Interviewer: The target is the HicB-like antitoxin of toxin-antitoxin system domain-containing protein, from Bacteria candidate phyla.

Its sequence is: METVEKKLHSFTAVFEPAKEGGYVVYVPALPGCATQGNTFEEAQANAKDAIEGYLQTMKDLNEEIAFESEATIISRIPAGV

The starting minibinder is: PLSRETRIALKLVENAVNKVINEGEGQAASVPLRLQHLAELLGVKLPPMKLDANDPEDVKRAVDALERLRAAAKAQQ

All structures and binding outcomes here are predictions, with no experimental measurements behind them.

What does the binder change H37F do?

Designer: Predicted binding is about the same, so the starting design stays. H37, on the binder's second helix, rests against target G32, and phenylalanine reaches target P31 as well. Meanwhile binder S30 trades its hydrogen bond to target T35 for simple contact, and binder L33 leaves target V24. The gains and losses may cancel.

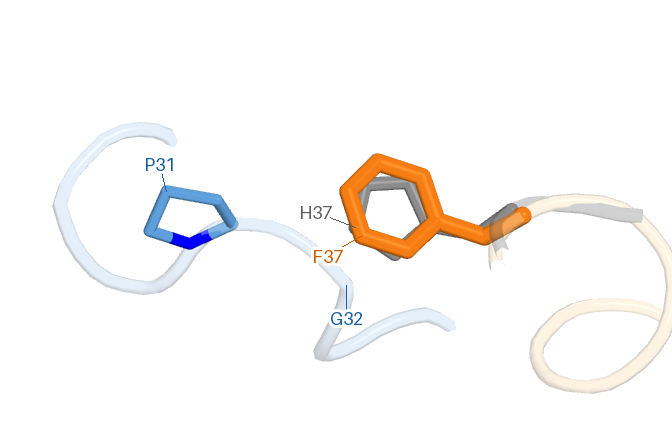
H37F is shown beside target P31 and G32, with the old side chain gray, the new one orange and target residues blue. Here and below, any dashes link polar atoms that lie close in one sampled model; the text goes by what most predictions agree on, which may be fewer bonds.

Interviewer: How about L33F, on the same helix?

Designer: The modelled interaction gets stronger, and this becomes the best design so far. Both side chains lie against target strand residues V24, A34, T35 and Q36, but a broad aromatic ring probably covers them better. Elsewhere, binder R34 gains a hydrogen bond to the backbone of target A50, and binder I8 exchanges contact with target Y54 for E63.

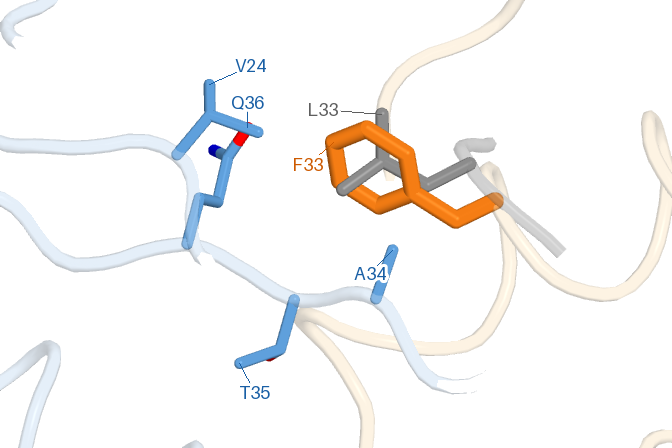
L33F is shown with target V24, A34, T35 and Q36.

Interviewer: With F33 in place, what comes of P47E/E67D?

Designer: Predicted binding hardly moves, and neither change is kept. Binder position 47 is in a loop and 67 is on the third helix. Neither has lasting contact with the target before or after, which may be why they matter so little.

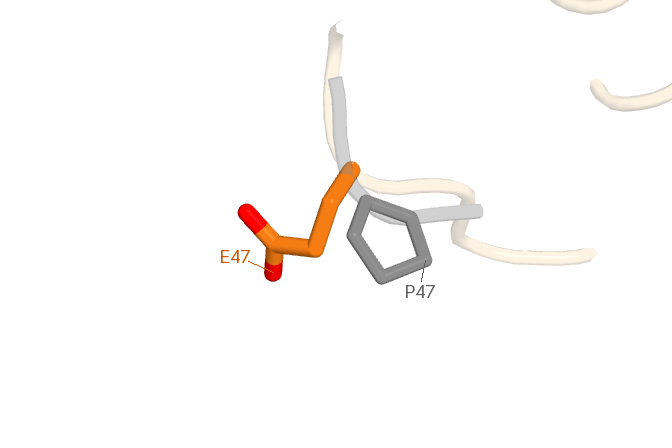
P47E is shown with no target residue near enough to draw.

Interviewer: And Q27F/A29G, on the second helix?

Designer: That pair is predicted to impair binding and is dropped. Phenylalanine settles against target D49 and G53, which glutamine only grazes, but glycine gives up most of alanine's contact with target Q36. Glycine also tends to destabilize helices. That could outweigh the new packing, though this variant cannot separate the two changes.

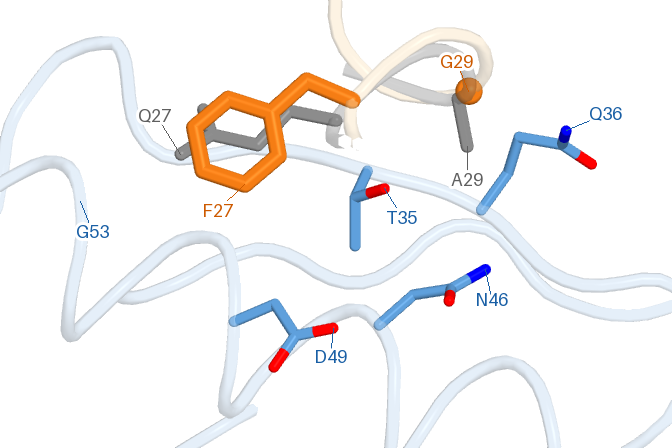
Q27F/A29G is shown with target T35, Q36, N46, D49 and G53.

Interviewer: What happens with I8M, on the first helix?

Designer: Predicted binding is weaker, so I8 stays. Isoleucine sits against target M58, L61 and E63, whereas methionine meets Y54 and T57 in a shifted pose. Binder E5 and L12 gain contacts, but binder R4 loses its packing against target E63 and its hydrogen bond to the E64 backbone, and binder K11 leaves target L61. The compact, branched isoleucine may seat this helix better than a flexible methionine.

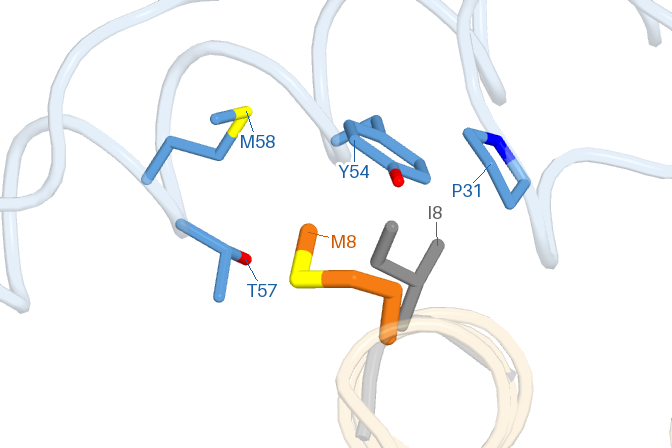
I8M is shown with target P31, Y54, T57 and M58, the old binder overlaid on the new pose.

Interviewer: What about R34K, on the second helix?

Designer: The modelled interaction is essentially unchanged, and arginine remains. Its hydrogen bond to the target A50 backbone gives way to lysine's glancing contact with target G32 and A34. Binder S30 also loses its hydrogen bond to target T35 while staying in contact. Neither bond seems decisive.

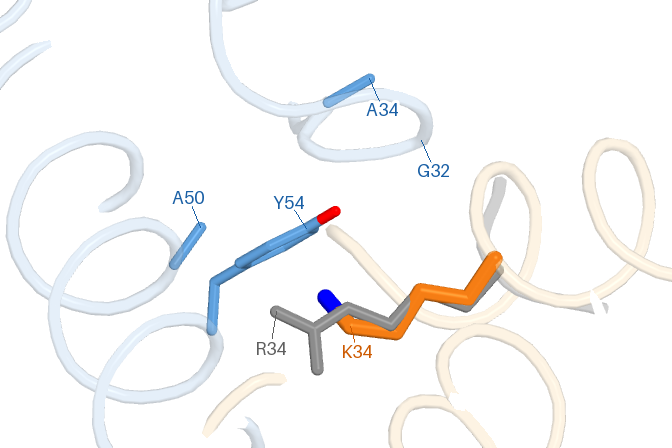
R34K is shown with target G32, A34, A50 and Y54.

Interviewer: How does N15Q/S30Q fare?

Designer: Predicted binding is far weaker, and the pair is discarded. Binder N15, on the first helix, hydrogen-bonds to target T57, as S30 on the second does to target T35. The variant cannot be placed reliably on the target, so its contacts are unknown. Longer polar side chains may not fit where short ones do, but either change could be responsible.

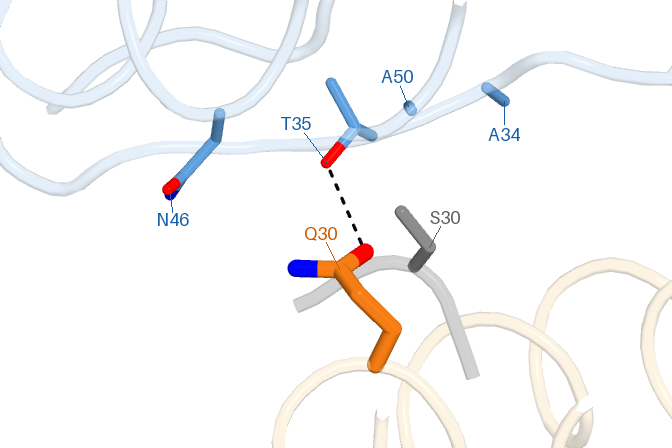
S30Q is shown with target A34, T35, N46 and A50.

Interviewer: What does E23D/Q27M give?

Designer: It is predicted to improve binding, so both changes join F33 in the best design so far. Binder position 23, on the first helix, has no persistent target contact with either acid. At 27, glutamine skims target D49 and G53, while methionine lies against A50 on that target helix. Added hydrophobic contact is a plausible cause, although Q27M is never tested alone.

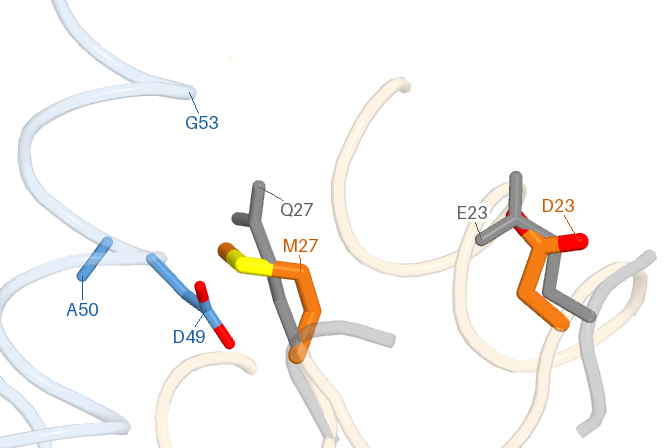
E23D/Q27M is shown with target D49, A50 and G53.

Interviewer: On that background, what about I8V/L12V?

Designer: The modelled interaction gets much weaker, and neither valine is kept. These first-helix positions retain their partners, target M58 and E63 for position 8 and target Y54 and T57 for position 12. Binder S30 loses its hydrogen bond, but that also happens in neutral variants, so the contacts don't explain such a drop. Perhaps the smaller side chains fill the interface less snugly.

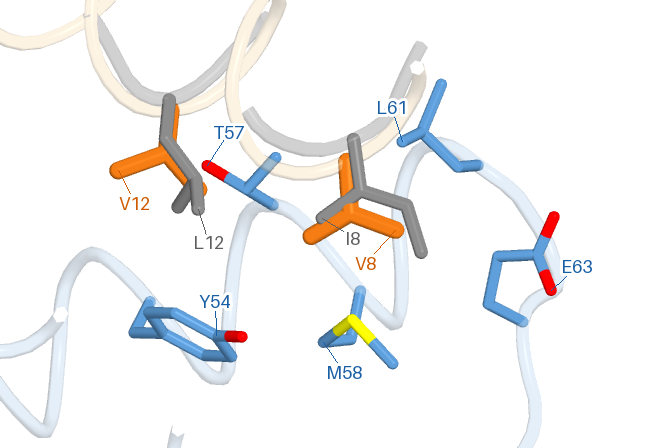
I8V/L12V is shown with target Y54, T57, M58, L61 and E63.

Interviewer: And L12I/A29D?

Designer: Predicted binding is much weaker, so L12 and A29 stay. Isoleucine still meets target Y54 and T57. Aspartate still meets target Q36, but brings a negative charge close to target E42, and binder S30 loses its hydrogen bond to T35. Charge repulsion may contribute, as may branching near the backbone at position 12, which isoleucine shares with valine. Neither effect is isolated.

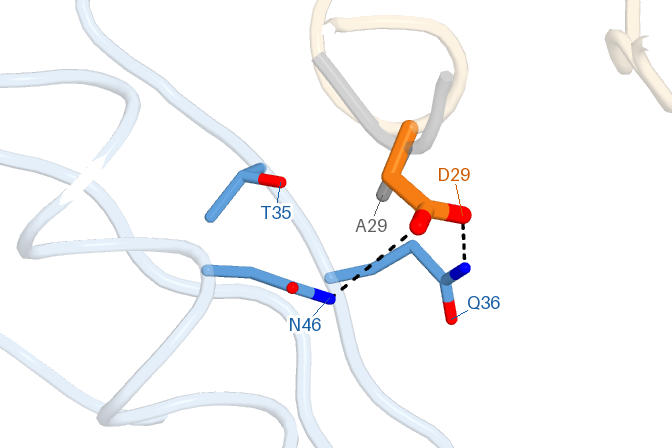
A29D is shown with target T35, Q36 and N46.

Interviewer: What does adding a hydroxyl with F33Y do?

Designer: It leaves predicted binding about level, and F33 is retained. Tyrosine covers the same target residues, V24, A34, T35 and Q36. This suggests that the ring is what suits these strands, with the hydroxyl merely tolerated.

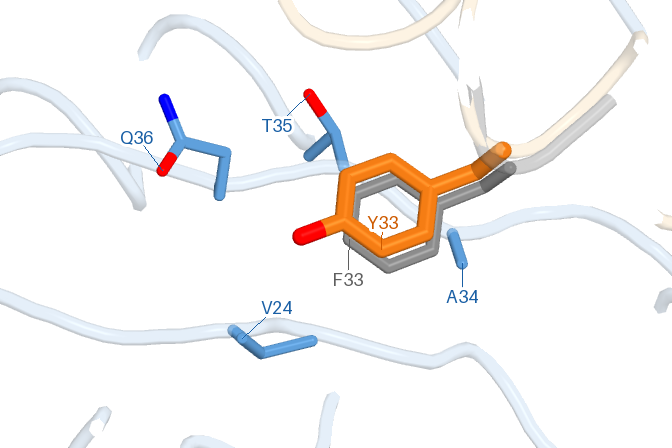
F33Y is shown with target V24, A34, T35 and Q36.

Interviewer: What about R4I, near the start of the first helix?

Designer: It is predicted to impair binding severely, so R4 stays. Arginine lies along target E63, forms a salt bridge with it and hydrogen-bonds to the backbone of target E64. An isoleucine side chain can make neither polar interaction, and no dependable bound arrangement emerges for the variant. Arginine probably anchors the binder to this acidic loop.

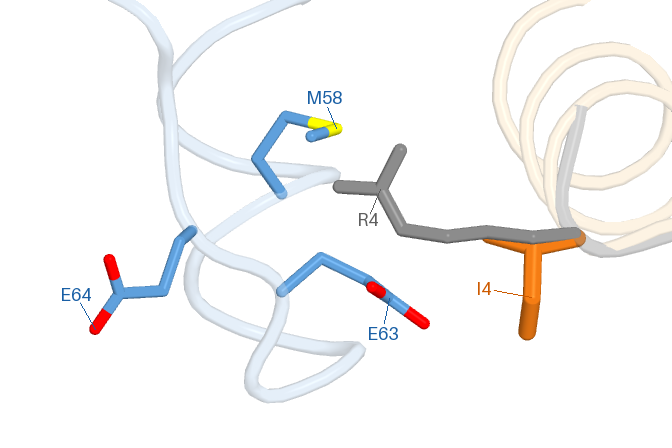
R4I is shown with target M58, E63 and E64, the variant overlaid on the earlier design's pose.

Interviewer: How does R34F turn out?

Designer: The modelled interaction gets much stronger, making this the best design so far. Phenylalanine packs against target A50 in place of arginine's hydrogen bond to its backbone, and binder I8 regains contact with target Y54. Since lysine does no better than arginine, this spot appears to prefer a nonpolar ring to a flexible, charged side chain, which is costly to shield from water.

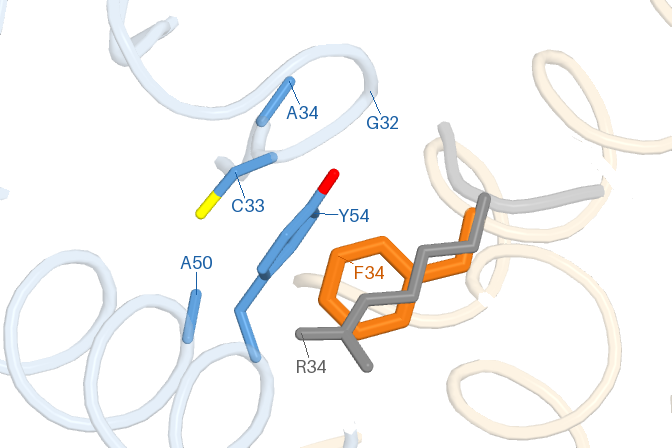
R34F is shown with target G32, C33, A34, A50 and Y54.

Interviewer: With F34 carried forward, what does G26V do?

Designer: There is no appreciable shift in predicted binding, and glycine stays. On the binder's second helix, G26 only brushes target N46 and D49, and valine finds no consistent partner. The extra bulk seems to add nothing to the interface.

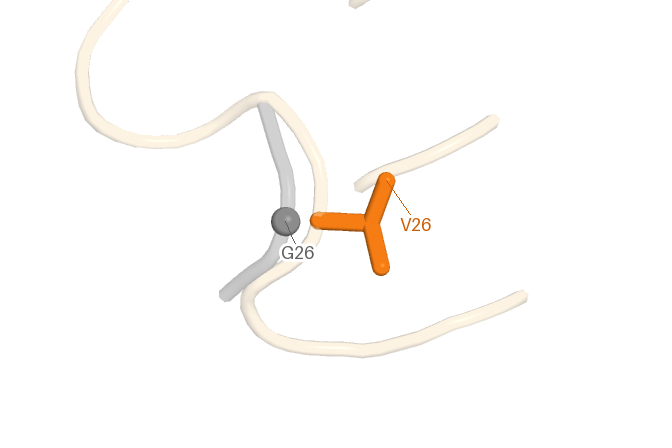
G26V is shown with no target residue close enough to include.

Interviewer: And H37Y?

Designer: The modelled interaction holds about steady, so histidine is kept. Both rings rest against target loop residues P31 and G32. Together with H37F, this suggests that the loop accepts several kinds of ring without much preference.

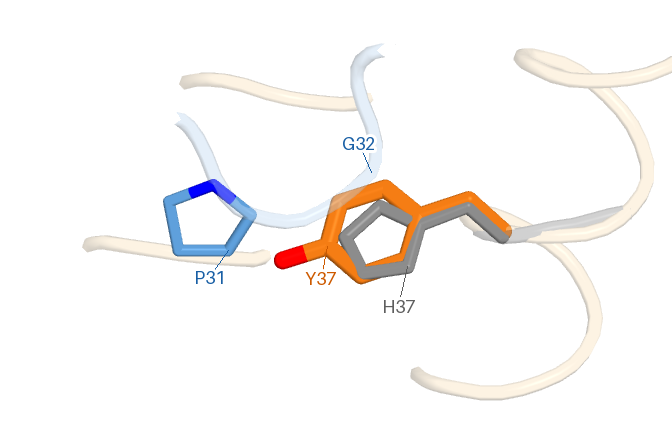
H37Y is shown with target P31 and G32.

Interviewer: What comes of removing a charge with E5Q?

Designer: Predicted binding is much the same, and the change is not adopted. On the first helix, glutamine makes fuller contact with target P31 than glutamate does, while binder I8 loses touch with target L61. The charge here appears unimportant.

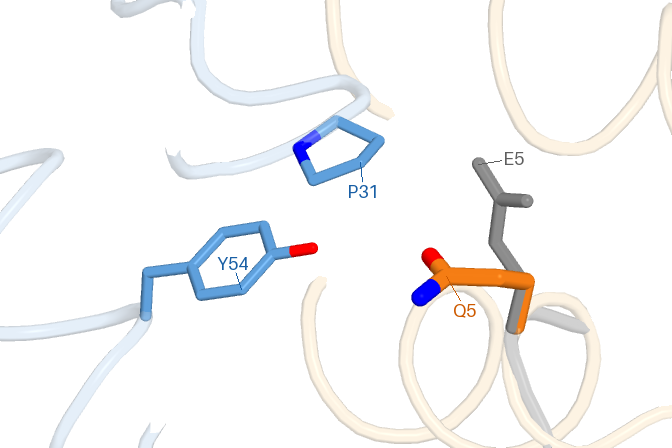
E5Q is shown with target P31 and Y54.

Interviewer: What about K11E/F34H?

Designer: Predicted binding becomes far weaker, and both changes are rejected. At position 11, on the first helix, glutamate keeps lysine's contacts with target T57 and L61 but reverses the charge beside an acidic stretch of the target. Histidine at 34 gives up the packing against target A50 and hydrogen-bonds to the target G32 backbone. That fits a nonpolar preference at 34, though the charge reversal could also be to blame.

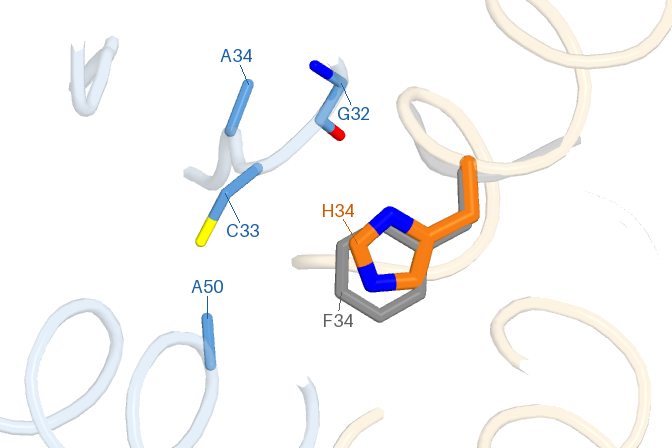
F34H is shown with target G32, C33, A34 and A50.

Interviewer: Which design is best overall?

Designer: The one carrying E23D/Q27M/L33F/R34F. Its predicted binding is far stronger than the starting design's, and its interface is modelled with confidence.

Its sequence is: PLSRETRIALKLVENAVNKVINDGEGMAASVPFFLQHLAELLGVKLPPMKLDANDPEDVKRAVDALERLRAAAKAQQ

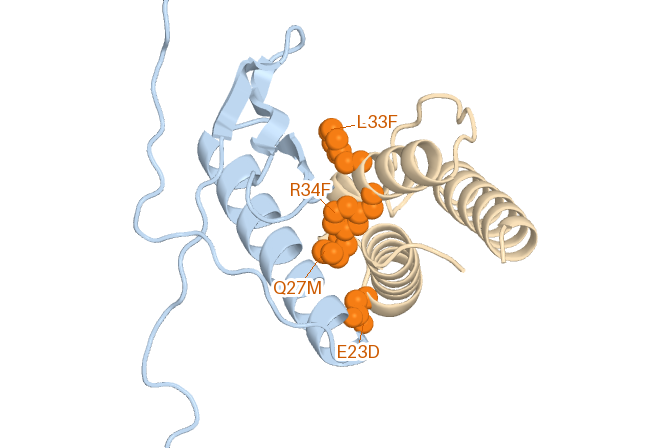
The whole final complex is shown with the target pale blue, the binder pale orange and the side chains that differ from the start as orange spheres.

Interviewer: So what does this target want from a binder?

Designer: The predictions favor two helices with complementary jobs. On the binder's first helix, R4 and R7 supply positive charge for target E63. I8 and L12 provide hydrophobic bulk against the target helix around Y54, supported by K11 against target T57 and L61 and by N15 hydrogen-bonding to T57.

On the second helix, they favor phenylalanine or tyrosine at 33 over the target strands and, most clearly, phenylalanine at 34 against target A50. Methionine at 27 probably helps nearby. Small A29 and S30 meet target Q36 and T35, while binder position 37 accepts histidine, phenylalanine or tyrosine.

They argue against replacing binder R4 with isoleucine or I8 with methionine. Less certainly, because the evidence comes from paired changes, they also disfavor shrinking 8 and 12, branching near the backbone at 12, lengthening 15 and 30, acids at 11 or 29, glycine at 29 and histidine at 34.